Fitting a nanobody to a polar patch of GTP cyclohydrolase 1 type 2

Charged and amide side chains are comfortable in water, so a binder that covers them must offer something in return. That is the problem on this largely helical patch of Clostridium GTP cyclohydrolase 1 type 2. All structures and binding effects here are predicted from modelled interfaces, not measured.

Target: MNYTKVKFEIYLPFDFVEKLREGINRTGALTVGKYDNCISITEVSGYYRPLKGSDPYLGKANSLSIQKEAKMEFTCSKDLALEVINVIKNIHPYEEPVYNIIPVIN

Starting nanobody: QVKLEESGGGLVQAGGSLRLSCAASGSLSRFFMVGWFRQAPGKEREFVADINIRRDRTYYADSVKGRFTIYRDNYKNTVYLQMNSLKPEDTAVYYCNAQDYKTGKQYWGQGTQVTVSS

Structure prediction before any mutation:
């Protein structure tokens, strides 16, 4: 199946939502018609347990952590995906940022 | 290693103009974004303008739209910031920033001082 767009789903602390939105917007990925900065934000409860040898941003090693996080969502041209990934890596506070890139047909 | 060399800063009266240059030690084509940030004393570093090298697309902070123009010279591997109608609020150290296309690694210049007197 052929596709030209992807959906990003990015999980991050709320304190970084503004910085990440601004950074991604400058790539052109958040433009929809005559609007830019087009994202949706949902509050989620993130469950994770940092394992031995990790350097967690939040929580403690070997203890289950439950943290409220932002889920940022938007759709953009697949040709922008690499640039968006690079912006996430540069701005996201986590050593291993959690995000999904999903082909979409719309 | 990538090196970014800024030049063109200085002292200028309000309403005046300056052109900043950011010369890269290699081809601009290795970057997807090259641009400028600035930092005034006691403030956080803030975005000014950038150019997407691969898509030839520019973006400006609202505070500089209509007064500043970013453009490039691929032959000289240099990105320029033309700053017109300068205001005292534009006084800051201006830093060139470039982002590697493949890795996303950021490179920063050492900064150039721009001082706008009233």
């Amino acid at each position: 199946m052929n596709y030209t767009k992807v959906k990003f789903e990015i999980y991050l602390p709320f304190d970084f939502v503004e910085k990440l939105r601004e950074g991604i917007n400058r790539t052109g990925a958040l433009t929809v018609g005559k609007y830019d900065n087009c994202i949706s934000i949902t509050e989620v409860s993130g469950y994770y347990r940092p394992l031995k040898g990790s350097d967690p941003y939040l929580g403690k090693a070997n203890s289950l952590s439950i943290q409220k996080e932002a889920k940022m969502e938007f759709t953009c041209s697949k040709d922008l995906a690499l640039e968006v990934i690079n912006v996430i890596k540069n701005i996201h506070p986590y050593e291993e940022p959690v995000y999904n890139i999903i082909p979409v047909i719309n | 290693q990538v090196k970014l060399e800024e030049s063109g800063g200085g002292l200028v009266q309000a309403g005046g103009s300056l052109r900043l240059s950011c010369a890269a030690s290699g081809s601009l084509s290795r970057f997807f974004m090259v641009g400028w940030f600035r930092q005034a004393p006691g403030k956080e570093r803030e975005f000014v303008a950038d150019i997407n090298i691969r898509r030839d697309r520019t973006y400006y902070a609202d505070s500089v739209k209509g007064r500043f123009t970013i453009y490039r010279d691929n032959y000289k591997n240099t990105v320029y910031l033309q700053m017109n109608s300068l205001k005292p609020e534009d006084t800051a150290v201006y830093y060139c920033n470039a982002q590697d296309y493949k890795t996303g690694k950021q490179y920063w210049g050492q900064g150039t001082q721009v001082t706008v007197s009233s």

Numbering runs sequentially along each chain, with no antibody scheme. Replacements are always in the binder, and each variant is built on the reference, the best design so far.

1. Q: What verdict does F32Y+T103I+G104D get for binding? A: Very unfavourable; predicted binding falls sharply. In the reference, CDR1's F32 rests against target E83 and N86, while in CDR3, T103 grazes target N86 and the G104 backbone hydrogen-bonds to target N90. The variant has no reliable placement, and no single replacement can be blamed.

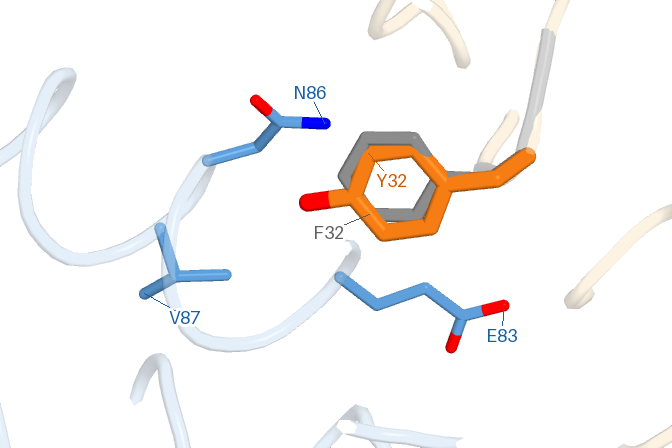
F32Y on the reference pose near target E83, N86 and V87, with the old side chain gray, the new one orange and target residues blue. Dashes in these pictures mark polar contacts in a single prediction; the text goes by what most predictions agree on, which may be fewer bonds.

2. Q: Is binding worse or better with Y59H+Q99H+D100E? A: Far worse, by prediction. CDR2's Y59 hydrogen-bonds to target N25 and lies against R26; in CDR3, Q99 hydrogen-bonds to target N90 and D100 skims N86. Histidine may not reproduce those bonds, but the variant's pose is too uncertain to tell.

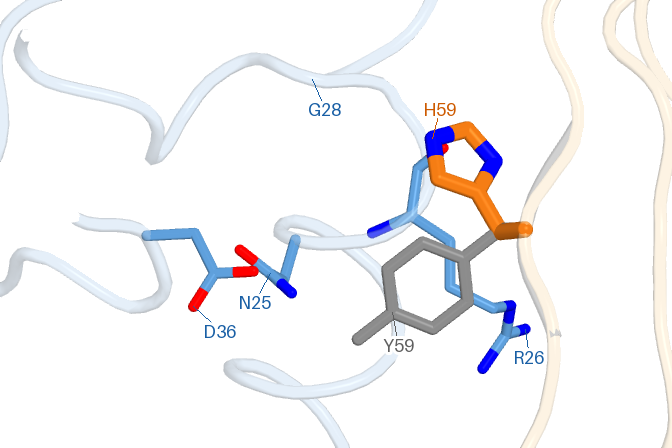
Y59H overlaid on the reference pose, near target N25 and R26.

3. Q: What is expected of R57I? A: Binding is likely comparable to the reference, which stays. In CDR2, R57 only brushes target T27 and G28, and isoleucine makes no lasting contact. Binder Y59 now lies against target N25 and bonds to its backbone instead. The arginine appears dispensable.

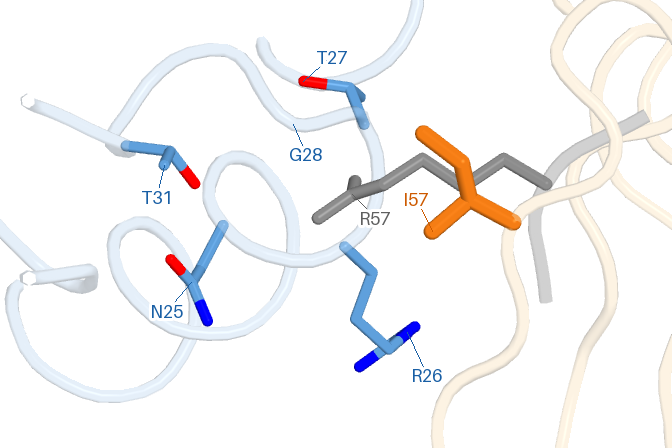
R57I beside target T27 and G28.

4. Q: What is the verdict on M33L? A: Favourable; predicted binding goes up, and this becomes the reference. Both side chains sit against target R26 from CDR1, but branched, less flexible leucine may fit the arginine's hydrocarbon stem better. Elsewhere, the binder's G104 backbone gains a hydrogen bond to target N86, while Y59 loses one to target N25.

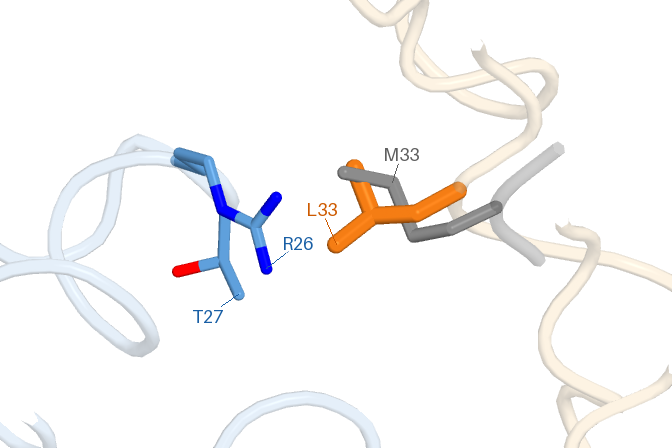
M33L with target R26 and T27.

5. Q: Does R54S+Q106N bind worse or better? A: Much worse, in the model, with no dependable pose. CDR2's R54 lightly touches target E83, and CDR3's Q106 leans on target N90. Losing a positive charge near the glutamate could matter, as could shortening the amide's reach.

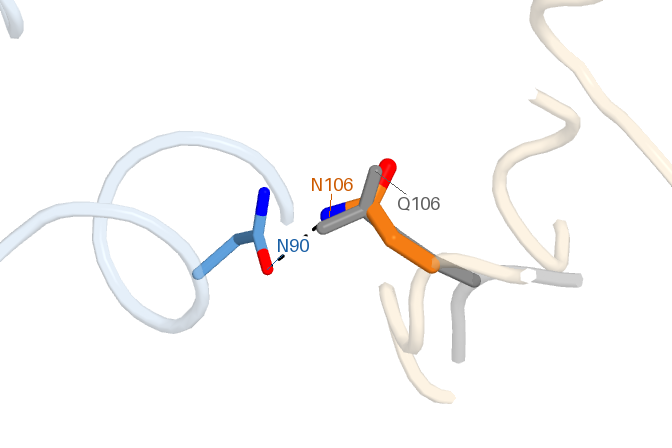
Q106N next to target N90.

6. Q: How should F32L+D50A compare with the reference? A: Binding is likely to be severely impaired. F32 covers target E83, N86 and V87, and CDR2's D50 forms a salt bridge with target R26. The variant gives up both the ring and the charge, and finds no convincing position.

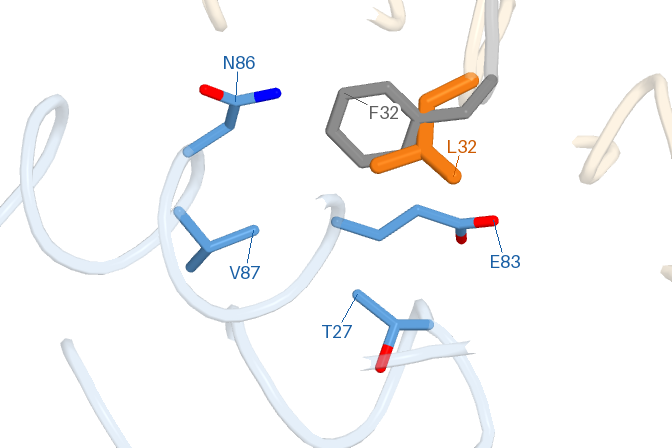
F32L on the reference pose, facing target T27, E83, N86 and V87.

7. Q: How does G104L rate for binding? A: Very unfavourably; predicted binding drops steeply. The G104 backbone hydrogen-bonds to target N86 and N90, and this replacement alone leaves the complex unresolved. Glycine probably permits a close approach, or a backbone bend, that leucine cannot.

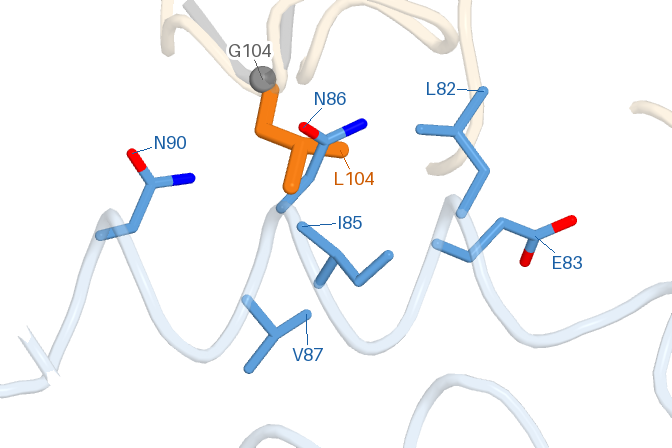
G104L overlaid on the reference pose, near target N86 and N90.

8. Q: Worse or better with R57L+K102E? A: Better, by prediction, so both carry forward. L57 still skims target T27 and G28, though no longer T31. CDR3's E102 brushes target L82 and N86 as lysine did, and binder G104 loses its bond to N86. These contacts do not explain the gain.

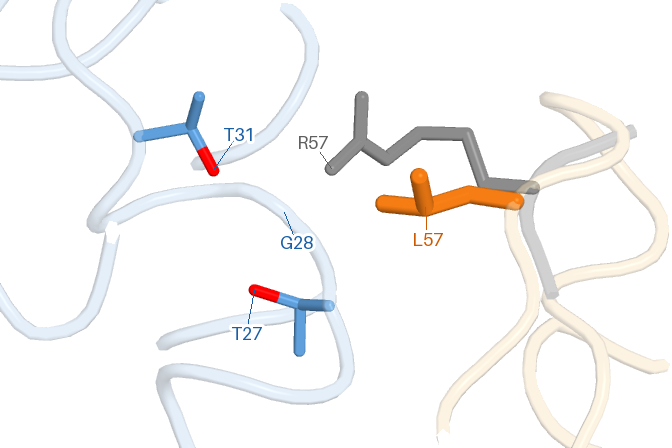
R57L alongside target T27, G28 and T31.

9. Q: What is the outlook for F32V+D50V+G104S? A: Binding is likely far weaker than the reference's, and no trustworthy pose emerges. Valines replace the ring against target E83, N86 and V87 and the charge paired with target R26. Serine adds a side chain where the backbone meets target N90. Any of these could be responsible.

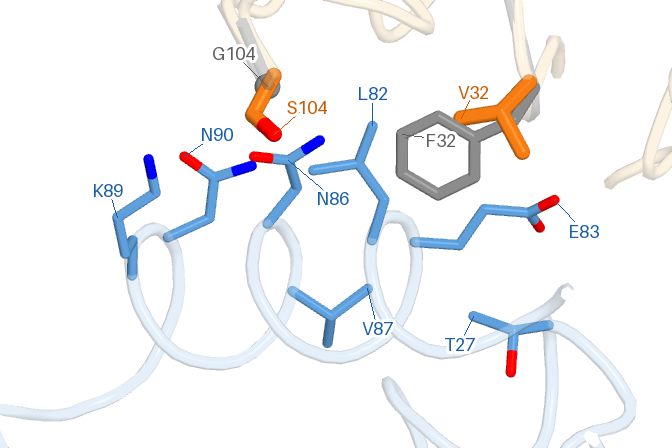
F32V and G104S on the reference pose, with target E83, N86, V87 and N90.

10. Q: What verdict does G104V earn? A: Very unfavourable; computed binding goes far down. Glycine's backbone bond to target N90 gives way to an uncertain pose. Valine branches right beside the backbone, so it may crowd the target helix or distort the binder's loop.

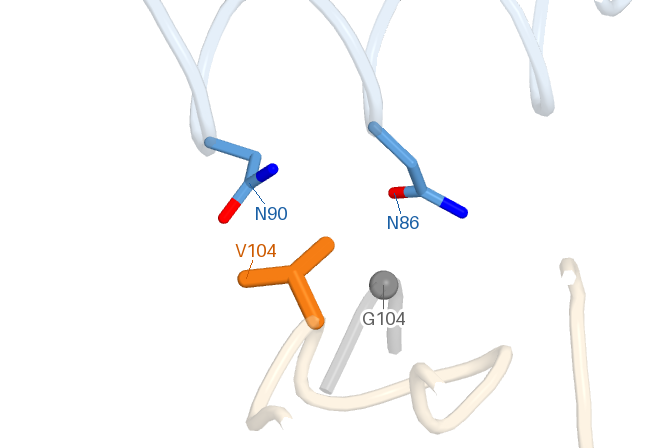
G104V near target N86 and N90.

11. Q: Is binding worse or better with R30S+L57N+Q99N? A: Better in the prediction, making this the reference. Position 30 in CDR1 has no persistent contact either way. N57 hydrogen-bonds to the target's R26 backbone, which leucine's side chain cannot do, while the shorter N99 gives up the bond to target N90 and merely grazes it. Binder L33 now also meets target T27, and the salt bridge to target E83 passes from binder R55 to R54. R55 also loses its bond to the target's D79 backbone. N57 plausibly helps, but its share is not isolated.

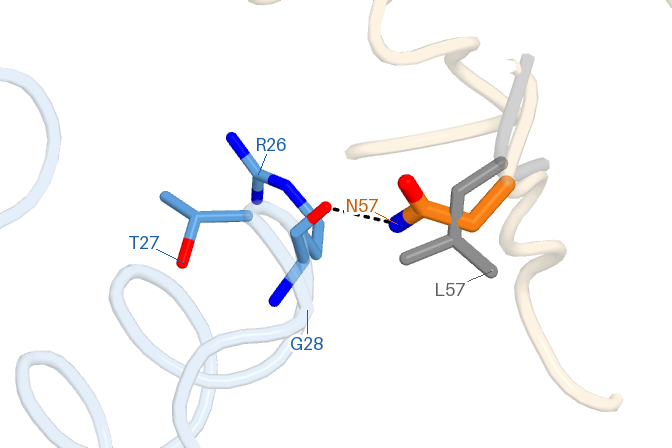
L57N with target R26, T27 and G28.

12. Q: What is expected of F32K+G104Q? A: Binding is likely impaired relative to the reference. The nanobody adopts another pose: K32 hydrogen-bonds to the backbone of target K89, H92 and Y94, and Q104 rests on Y94. These contacts apparently cannot repay the loss of F32's packing and G104's bonds to target N86 and N90.

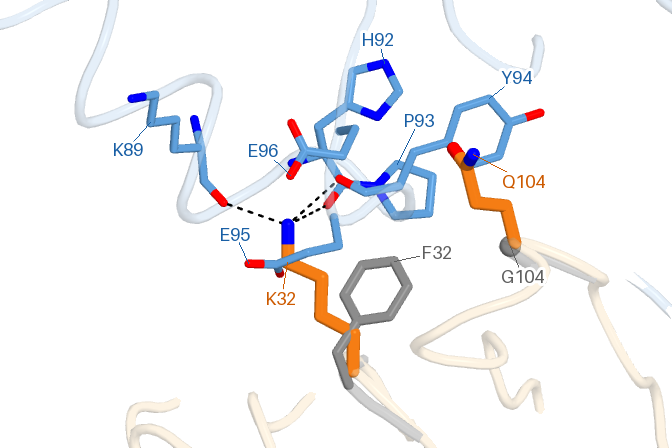
F32K and G104Q near target K89, H92 and Y94, with the old binder laid onto the new pose.

13. Q: What is the verdict on G104M? A: Very unfavourable; modelled binding falls sharply, with no secure placement. Methionine is flexible and unbranched, so branching alone seems not to be the trouble where glycine's backbone meets target N86 and N90.

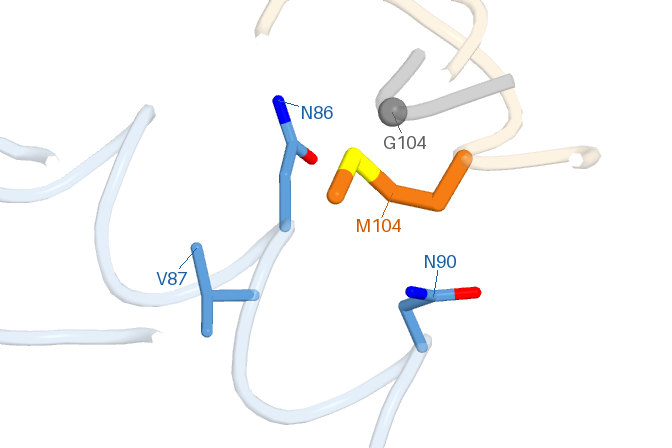
G104M beside target N86, V87 and N90.

14. Q: Does R55W+N57Q bind worse or better? A: Far worse, as computed, and its pose is unreliable. In CDR2, R55 lies against target L80 and N57 bonds to the target's R26 backbone. Tryptophan may be too bulky, or glutamine too long to keep that bond.

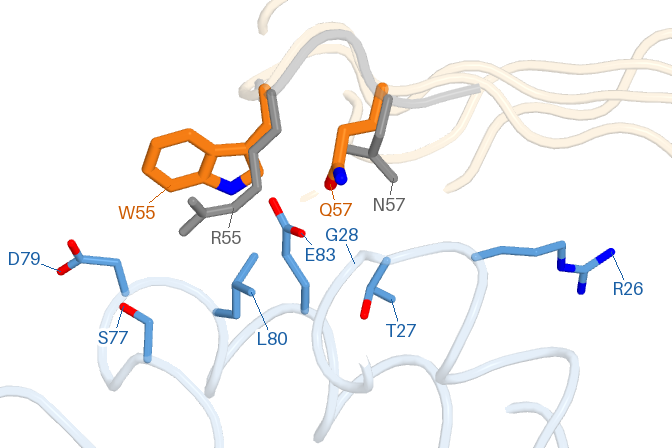
R55W and N57Q with target R26, D79, L80 and E83.

15. Q: How should L33M+G104K fare? A: Likely far below the reference, with no settled pose. The leucine against target R26 and T27 reverts to methionine, and lysine replaces the glycine bonded to target N86 and N90. The starting design accommodated methionine, so lysine is the stronger suspect.

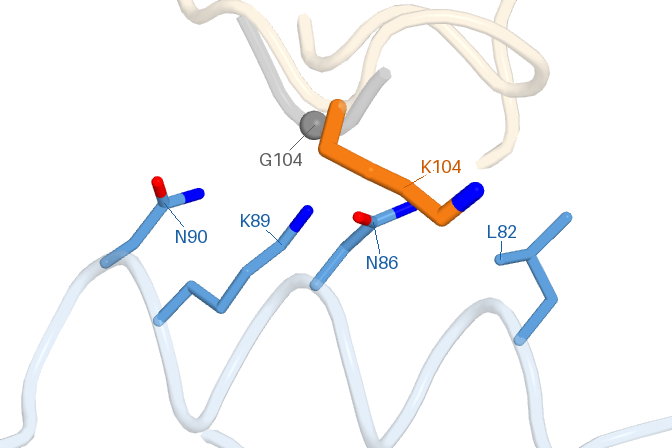
G104K on the reference pose, near target N86, K89 and N90.

16. Q: How does D50E+G104A rate? A: Very unfavourably; predicted binding drops steeply, and the model cannot place the binder with confidence. Glutamate keeps the charge facing target R26 but lengthens its reach, while alanine adds just a methyl near target N86 and N90. Either small change might upset a tight fit.

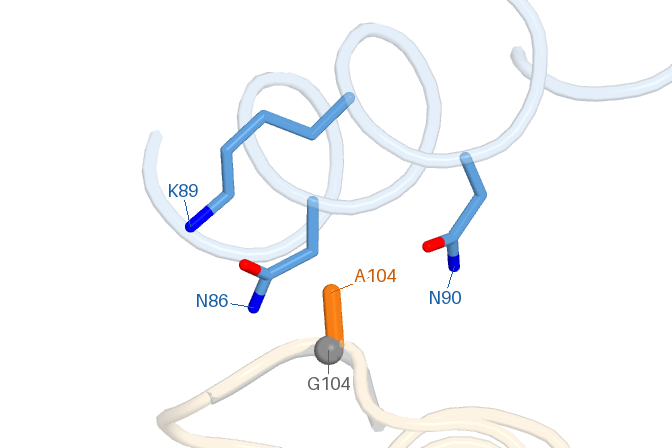
G104A overlaid on the reference pose, beside target N86, K89 and N90.

17. Q: Worse or better with F32W+T103S+G104K? A: Much worse, by prediction. The binder relocates, abandoning the contacts these positions made around target N86. W32 lies against target F16, K19 and I91 and bonds to the I91 backbone, K104 meets target D15 and F16, and S103 has no lasting partner. The new surface seems a poor substitute.

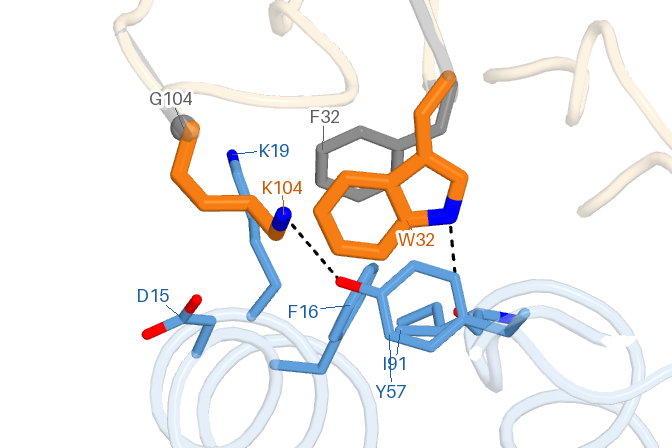
F32W and G104K near target D15, F16, K19 and I91, with the old binder laid onto the new pose.

The best design is variant 11, which differs from the start by R30S+M33L+R57N+Q99N+K102E. Its predicted binding is far better than the start's, and its modelled interface is moderately confident.

Final nanobody: QVKLEESGGGLVQAGGSLRLSCAASGSLSSFFLVGWFRQAPGKEREFVADINIRRDNTYYADSVKGRFTIYRDNYKNTVYLQMNSLKPEDTAVYYCNANDYETGKQYWGQGTQVTVSS

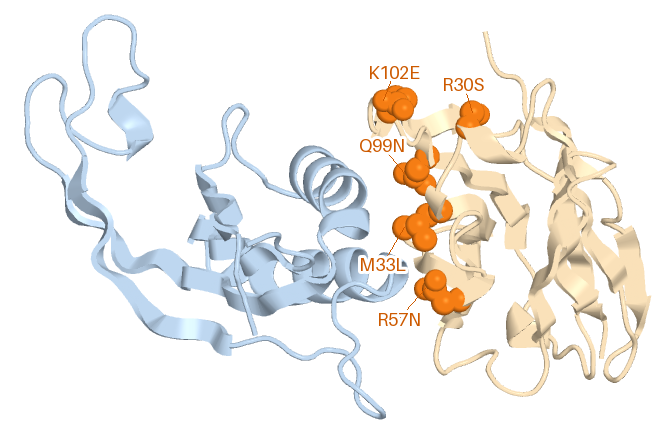
The final complex, with the target pale blue, the binder pale orange and side chains that differ from the start as orange spheres.

So what does this target want? Around its R26, the predictions favor packing from binder L33, F47 and Y59, a salt bridge from D50 and a short amide at 57 bonded to the target backbone. Of these, only leucine at 33 shows a predicted gain on its own. Target E83 takes a hydrogen bond from binder N52 and a salt bridge from R54, while R55 covers target L80.

Along the helix bearing target L82 to N90, the predictions favor binder F32 and Y101 for aromatic packing, Q106 against N90, and glycine at 104 with its backbone bonded to N86 and N90. Above all, they argue against a side chain at 104: every variant with one fares worse, including those with leucine, valine or methionine alone. They also favor keeping F32 and D50, though those are only ever replaced alongside other residues.